# An antibody Fv against GspB

An arginine stands on a strand of General secretion pathway protein GspB, from a bacterium of the candidate phyla, with leucines on one side and a glutamate-bearing turn on the other. The binder facing it is an antibody Fv.

Target: MILEVLVYSERASERLVFISGQKYVEGQRVDGKFVLEAITEEGALLSHEGQRLLLSPRLNPYRPAGRAR

Starting Fv: VH: QVQLQQSAAELARPGASVKMSCKASGYTFTSSIMHWIKQRPGQGLEWIGYIFPRIDHIEYNQKFRDKTTLTADKSSSTAYMQLSSLTSEDSAVYYCARDNFDTIKIDYWGQGTLVTVSA VL: QAVVTQESALTTSPGETVTLTCRSSTGAITTDDAVNWVQEKPDHLFTGLIGGTSNRMPGVPARFSGSLIGDKAALTITGAQTEDEAIYFCALHYAGQLVFGGGTKLTVL

The predicted pose of the binder on its target:
């Protein structure tokens, strides 16, 4: 699973992610098994069978360098 | 030896605000979610929301979004909840409770903070 | 908007097996959900018992077990003891929200 796009908003209805080419909103199931519990500024909170994880955005290798911290 | 120590009882007037605290010890504060929960006398539990300090993420129960503000101070391992525009419906005991994140266990609870709203 | 429903009260006797249930208005509780069971004893003493539907927390006696039964989550106390007299809440993790049931008052006589 690759988190490709992360759109965060204070309004829950405006939040979305793209994971491995598919669009998801909170409450939807990713890859037929992970529940998307929350979309956060730092990534997607996913759960499956009593386990939780944070899926972070990955850098696109064609992204221009130089995003200063 | 996880402990959640909550601040003292509050007596407030309608329309005021109160801010209560939940000081955590015995674990890494940022590794867990902190829930806030309301219990009115003789009634069950209502979930207010949570804060996840590792990523500064906050979720609210829609019912409480305009009533509550959740914050955390990572340096003191303390979570805070502010209640605004108090009414008699806000008279309750308020708890903080730890969710251990990885295995979704709500394992340790604070002793509660009593809020009494009276004219 | 989920509503979680529990028995309001149950009575059992020492040594008996009792099962408390937890039902969701949104449909069946499945392995995709996570259910916590929490015990309240007098003077607002809350203790987590079960998380992830079936996983006992450290230090919780083995007589407590969590499971799914049909469409519901269940807390089973095998060989109830007098100190098990308490209020038991289930909490359902649903779509990033936490929803408490109304609580079951268990009397052990």
């Amino acid at each position: 699973m690759i988190l490709e796009v992360l759109v965060y908003s204070e309004r829950a209805s405006e939040r979305l992610v793209f994971i491995s080419g598919q669009k998801y909103v909170e409450g939807q199931r990713v890859d037929g098994k992970f529940v998307l519990e929350a979309i956060t500024e730092e990534g997607a909170l996913l759960s499956h069978e009593g386990q939780r994880l944070l899926l972070s955005p990955r850098l696109n290798p064609y992204r221009p360098a130089g995003r200063a911290r | 030896q996880v402990q959640l120590q909550q601040s003292a009882a509050e007596l407030a007037r309608p329309g005021a605000s109160v801010k209560m605290s939940c000081k955590a010890s015995g674990y890494t504060f940022t590794s867990s979610i902190m829930h806030w929960i309301k219990q009115r006398p003789g009634q069950g539990l209502e979930w207010i929301g949570y804060i996840f300090p590792r990523i500064d993420h906050i979720e609210y129960n829609q019912k409480f979004r305009d009533k509550t503000t959740l914050t955390a101070d990572k340096s003191s391992s303390t979570a805070y909840m502010q209640l605004s525009s108090l009414t008699s419906e806000d008279s309750a005991v308020y708890y903080c409770a730890r969710d251990n994140f990885d295995t979704i266990k709500i394992d340790y609870w604070g002793q509660g903070t009593l809020v009494t709203v009276s004219a | 908007q989920a509503v979680v429903t529990q028995e309001s009260a149950l009575t059992t006797s020492p040594g008996e097996t009792v099962t408390l249930t937890c039902r969701s208005s949104t449909g069946a509780i499945t392995t995709d959900d996570a259910v916590n069971w929490v015990q309240e004893k007098p003077d607002h003493l809350f203790t987590g018992l079960i998380g992830g539907t079936s996983n006992r927390m450290p230090g919780v006696p083995a007589r407590f077990s969590g499971s799914l039964i049909g469409d519901k989550a269940a807390l089973t106390i095998t060989g109830a003891q007098t100190e098990d007299e308490a209020i038991y809440f289930c909490a359902l993790h649903y779509a990033g929200q936490l929803v408490f049931g109304g609580g079951t008052k268990l009397t052990v006589l």

All structures and effects on binding here are computed, not measured. Binder residues carry HC (heavy chain) or LC (light chain), numbered sequentially along each chain; residues without a prefix are the target's. Each mutant is built on the best design so far, the incumbent, and compared with it.

## R52 and its flanks

Should HC D99E + HC D102P go into the affinity-maturation round? Yes, the pair is predicted to boost binding and becomes the incumbent. The longer HC E99 keeps the salt bridge to R52 and now also lies against it. HC P102 preserves the backbone hydrogen bond to R52, perhaps stiffening the loop. HC I33 reaches R52, HC H57 reaches A38 and HC T103 bonds to Q51, while the HC E59–R15 salt bridge is lost. Neither swap can take sole credit.

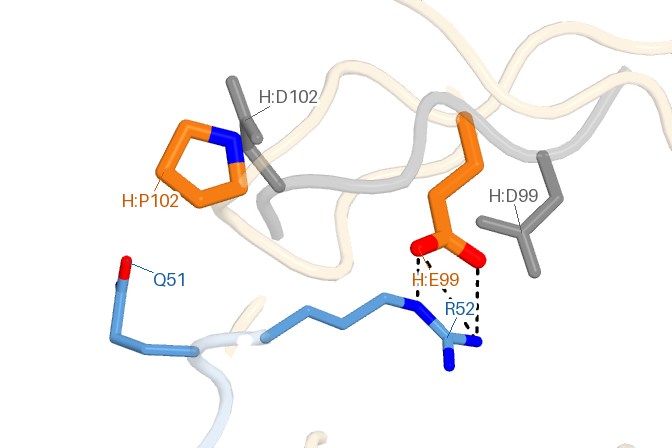
HC D99E + HC D102P beside Q51 and R52, with old side chains gray, new ones orange and target residues blue. Each close-up shows one of several predicted models, with close polar atoms joined by dashes; a bond that most other predictions lack is treated as absent in the text.

Would you expect HC I55Y + LC D32K to destabilise the complex? Yes, it is likely to be greatly destabilised, and no reliable pose emerges. HC I55 rests against E42 and L54, where tyrosine may be too bulky. LC D32 pairs with R29, which lysine would repel. Either swap could be responsible.

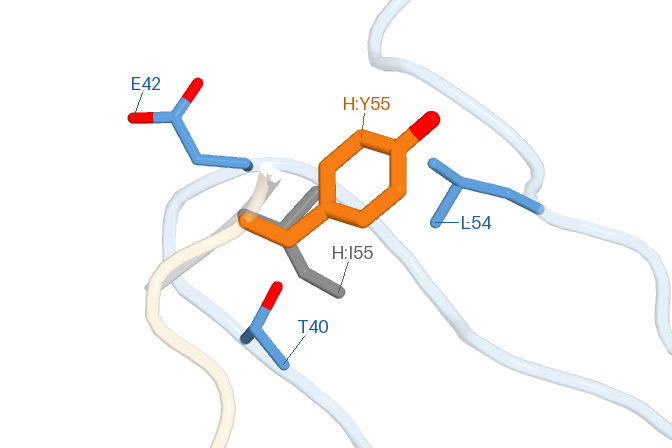
HC I55Y, laid onto the earlier pose, with T40, E42 and L54.

Is HC F101W expected to keep, gain or lose binding? It is likely to gain, and becomes the incumbent. The phenylalanine leans only on R52, whereas tryptophan spreads across L45, R52, L53 and L54. Its larger ring probably buries more of this hydrophobic patch.

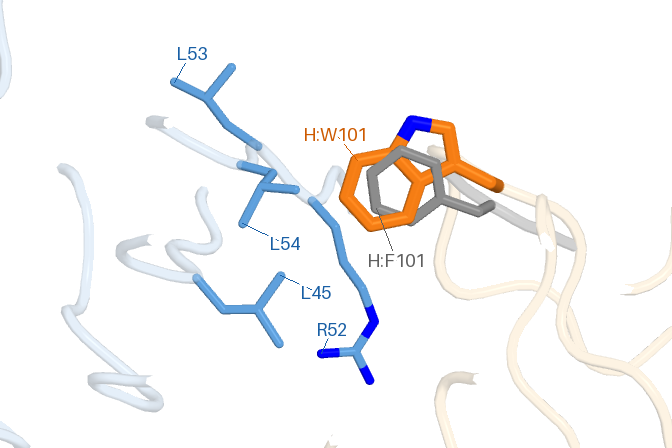
HC F101W with L45, R52, L53 and L54.

## The first and second heavy-chain loops

Would HC I55V + LC A95V bind less well than the incumbent? No, about as well by prediction, so neither swap is kept. HC V55 meets T40, E42 and L54 just as isoleucine does, suggesting that a smaller branched side chain suffices. LC position 95 makes no lasting contact either way.

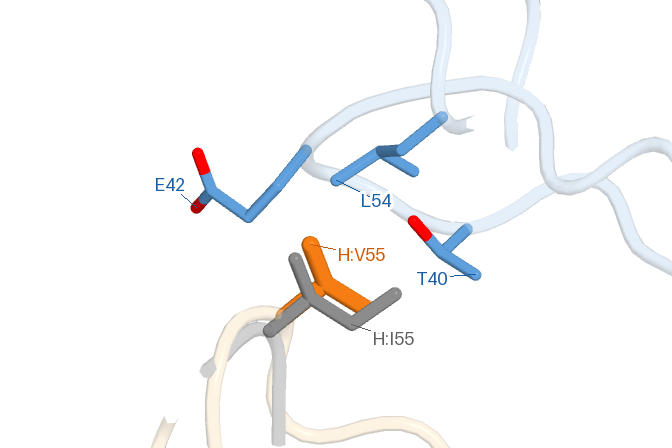
HC I55V with T40, E42 and L54.

Does HC I33E make this Fv a weaker binder? Yes, far weaker in the model, with no dependable pose. HC I33 lies against R52. Glutamate might seem a natural partner for arginine, but it removes a nonpolar surface and adds charge where HC E99 already supplies it, which may explain the loss.

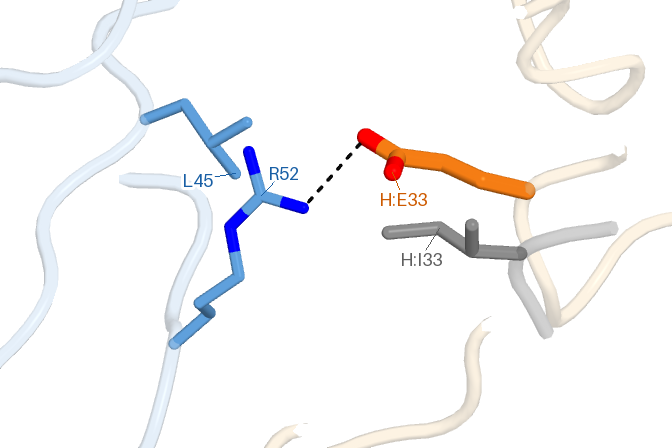
HC I33E with L45 and R52.

Should HC R54K go forward into maturation? It is optional, as predicted binding seems unaffected, and the incumbent stays. The arginine only grazes L54, while lysine settles against it. Both are long and positive, and the extra contact brings no evident benefit.

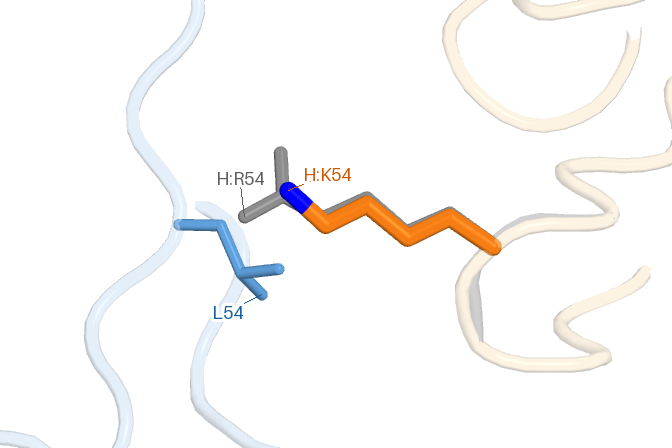
HC R54K beside the target's L54.

Would you expect HC Y50E to destabilise the complex? Yes, severely, and the model cannot place the Fv with confidence. HC Y50 merely brushes L45 and R52, so direct contacts explain little. Its ring may support neighbouring loops, and a charge may be unwelcome beside L45.

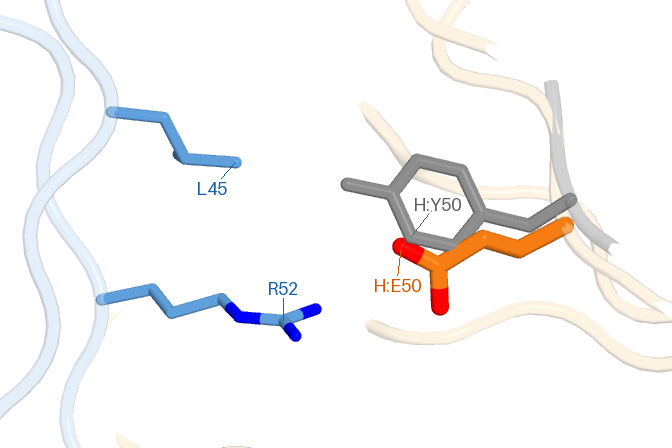
HC Y50E with L45 and R52.

## Around the third loops

Is LC A95V alone expected to keep, gain or lose binding? It is likely to keep it, and is not adopted. Alanine has no steady partner and valine only skims G27 and E37, apparently too little to matter.

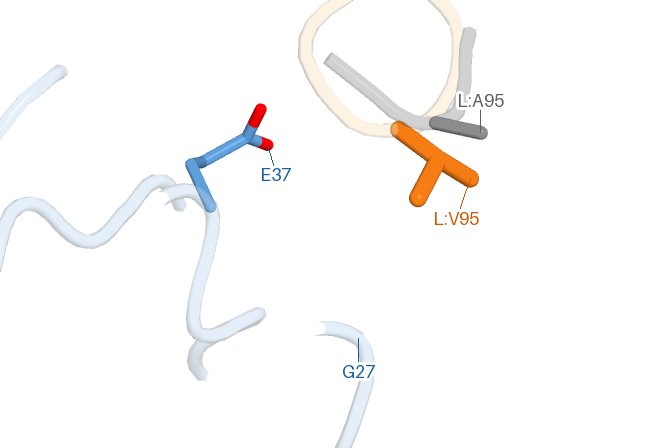
LC A95V with G27 and E37.

Would HC W101Y + LC T31K bind less well than the incumbent? Yes, much less well by prediction. HC Y101 retains R52 but gives up L45, L53 and L54. LC K31 moves up against E49, which threonine only grazes, but forms no salt bridge. Lost leucine coverage is a plausible cause, though the swaps are not separated.

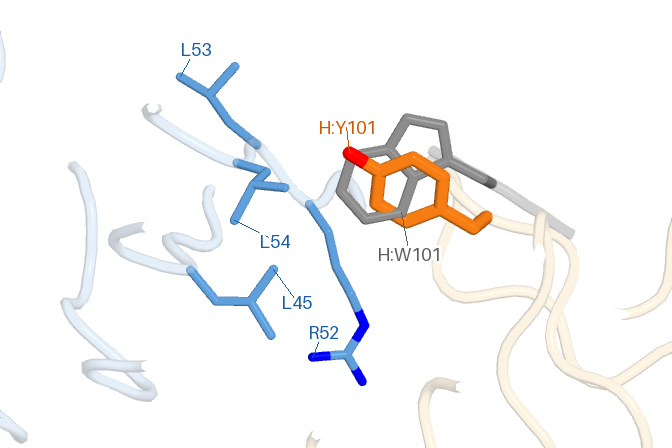
HC W101Y with L45, R52, L53 and L54.

Does HC F52A make this Fv a weaker binder? Yes, it is predicted to be far weaker, without a trustworthy pose. HC F52 has only a glancing contact with L45, too little to account for this. The ring may instead brace the binder's own surface.

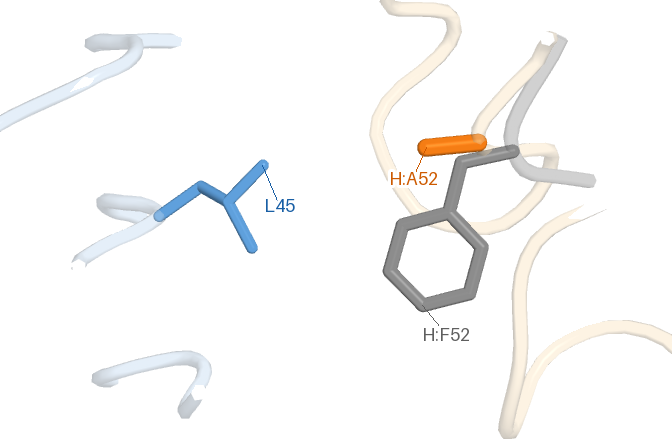
HC F52A beside L45.

Should HC P102S go into the maturation round? No, it seems to undermine predicted binding badly, leaving no settled pose. HC P102 bonds to R52 through its backbone, which serine could also do in principle, as the original aspartate did. Serine may leave the loop too flexible to hold that geometry.

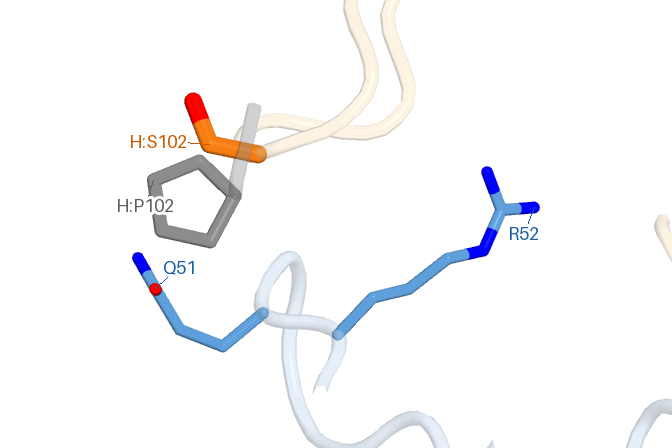
HC P102S with Q51 and R52.

Would you expect HC I104R + LC G96Y to destabilise the complex? Yes, a large destabilisation is predicted, and the pose becomes uncertain. HC I104 bonds backbone to backbone with G50 and lies against G50 and R52, so arginine would put like charges together. LC G96 sits just off E37, perhaps with no room for a ring. The blame cannot be divided.

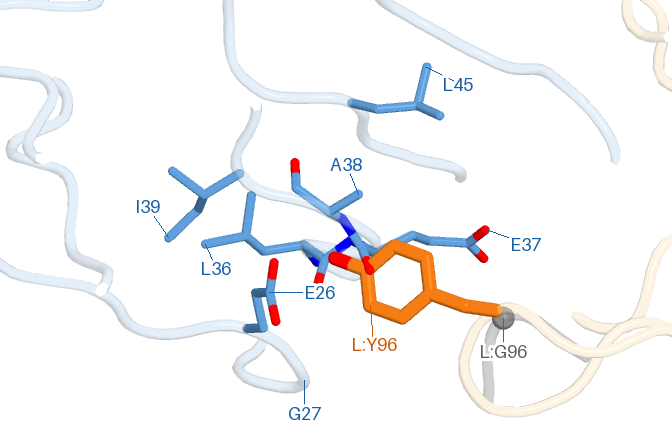
LC G96Y, laid onto the earlier pose, with E26, G27, L36, E37, A38, I39 and L45.

## The acidic edge and the leucine patch

Is LC H93N expected to keep, gain or lose binding? It is likely to gain, and becomes the incumbent. Both side chains hydrogen-bond to E37. With asparagine, however, the LC G96 backbone also bonds to E37, LC D32 bonds to the E49 backbone, and LC T31 rests on E49. The smaller residue probably lets the light chain sit closer.

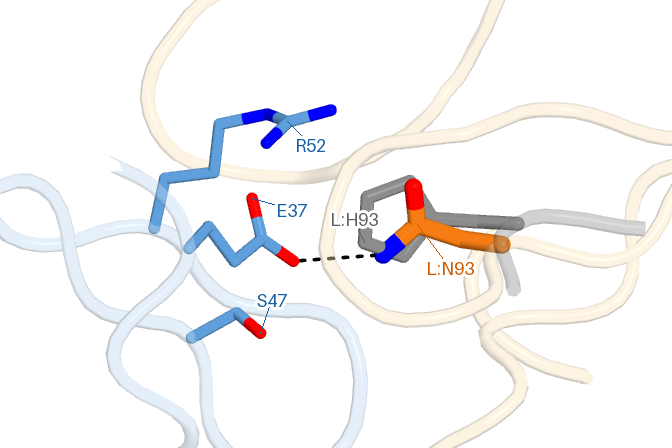
LC H93N with E37, S47 and R52.

Would HC F52Y bind less well than the incumbent? Yes, much less well in the model. Phenylalanine has no steady target contact here, while tyrosine presses on L45. New contacts appear with G50, Q51 and R52, but HC W101 loses L54, HC E99 no longer lies along R52, and HC T103 loses its bond to Q51. The hydroxyl seems to shift the fit; with the alanine result, this suggests a space suited closely to phenylalanine.

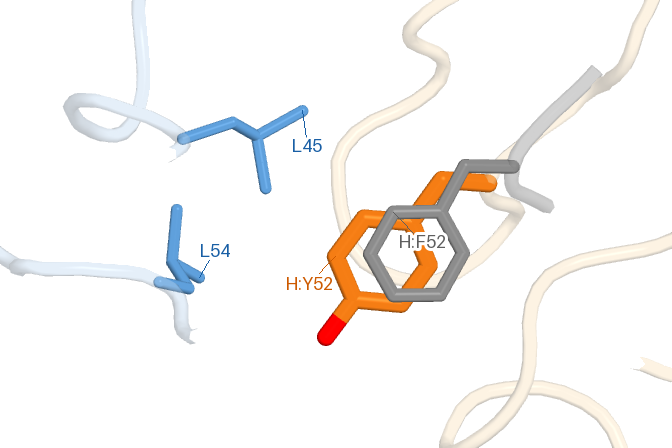
HC F52Y with L45 and L54.

Does LC A95V make the new incumbent a weaker binder? No, predicted binding is about the same, and alanine stays. Valine now rests on V35, where alanine only brushes V35 and E37. This small contact at the rim seems to add little.

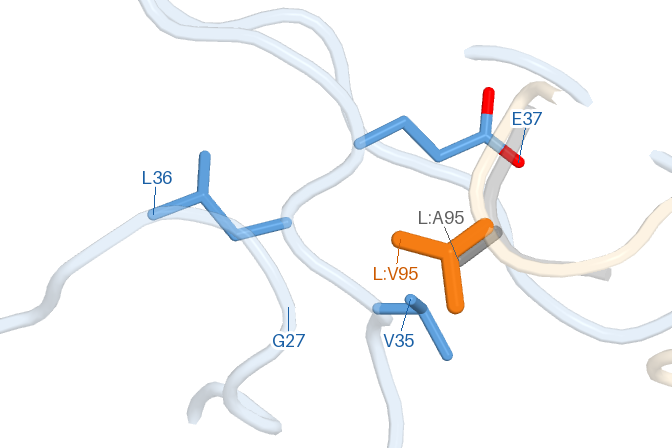
LC A95V with G27, V35, L36 and E37.

Should LC T31N go forward into maturation? It is optional, since predicted binding seems unaffected, and threonine stays. Both small polar side chains sit against E49, apparently doing the same job.

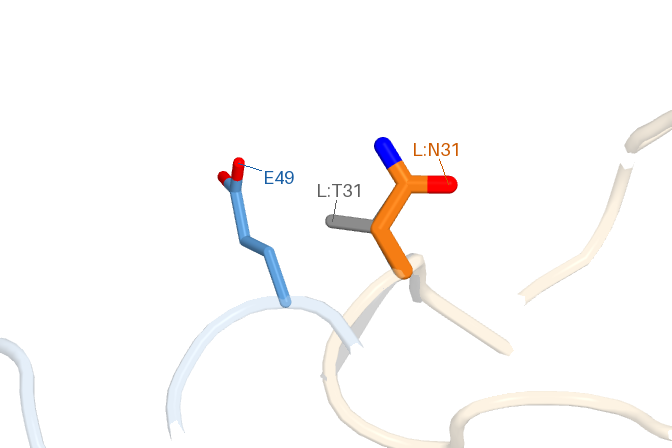
LC T31N beside E49.

Would you expect HC W101S to destabilise the complex? Yes, it is likely to be greatly destabilised. Serine holds none of tryptophan's contacts with L45, R52, L53 and L54. HC T103 also slips from Q51 and LC T31 from E49, suggesting that the large ring seats the wider interface.

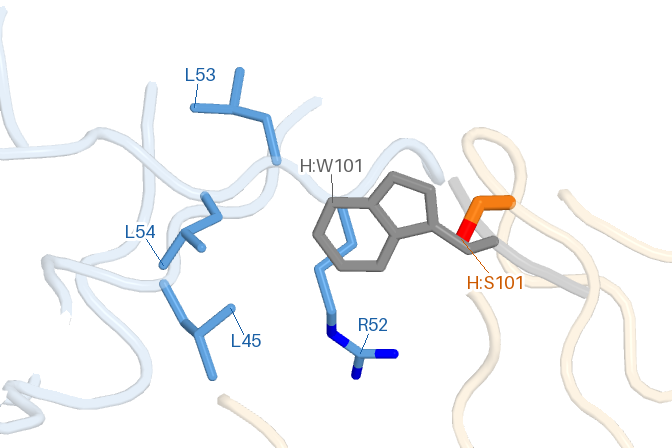
HC W101S with L45, R52, L53 and L54.

## What GspB wants from a binder

The best design carries HC D99E + HC F101W + HC D102P + LC H93N. It is predicted to bind far better than the starting Fv, with a confidently modelled interface.

Final Fv: VH: QVQLQQSAAELARPGASVKMSCKASGYTFTSSIMHWIKQRPGQGLEWIGYIFPRIDHIEYNQKFRDKTTLTADKSSSTAYMQLSSLTSEDSAVYYCARENWPTIKIDYWGQGTLVTVSA VL: QAVVTQESALTTSPGETVTLTCRSSTGAITTDDAVNWVQEKPDHLFTGLIGGTSNRMPGVPARFSGSLIGDKAALTITGAQTEDEAIYFCALNYAGQLVFGGGTKLTVL

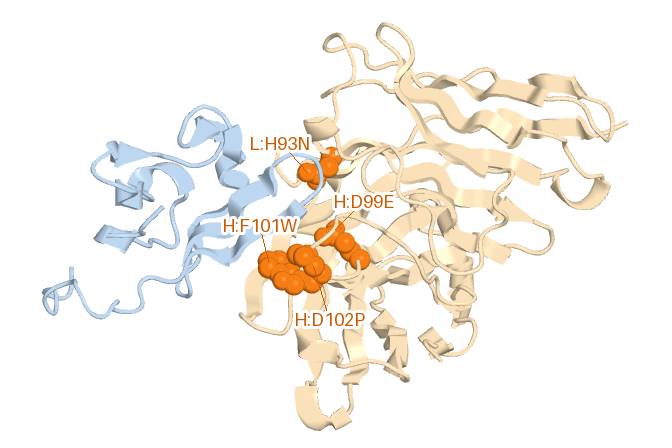
The final complex, with the target pale blue, the binder pale orange and the changed side chains as orange spheres.

The predictions favor surrounding R52 with an acid at HC 99, nonpolar side chains at HC 33 and HC 104, and a backbone hydrogen bond from HC 102, where proline does far better than serine. They favor tryptophan at HC 101 to cover the neighbouring leucines, and the existing aromatics at HC 50 and HC 52 despite their scant direct contact. On the light chain, they favor asparagine at LC 93 facing E37, while the retained LC D32 bridges R29 and E49.

Conservative swaps at HC 54, HC 55, LC 31 and LC 95 appear tolerated but unrewarding. The predictions argue against acids at HC 33 or HC 50, shrinking HC 101, and either shrinking HC F52 or adding a hydroxyl to it. Positive charges facing R29 or R52, and bulky rings at HC 55 or LC 96, are also suspect, though these are tested only in pairs.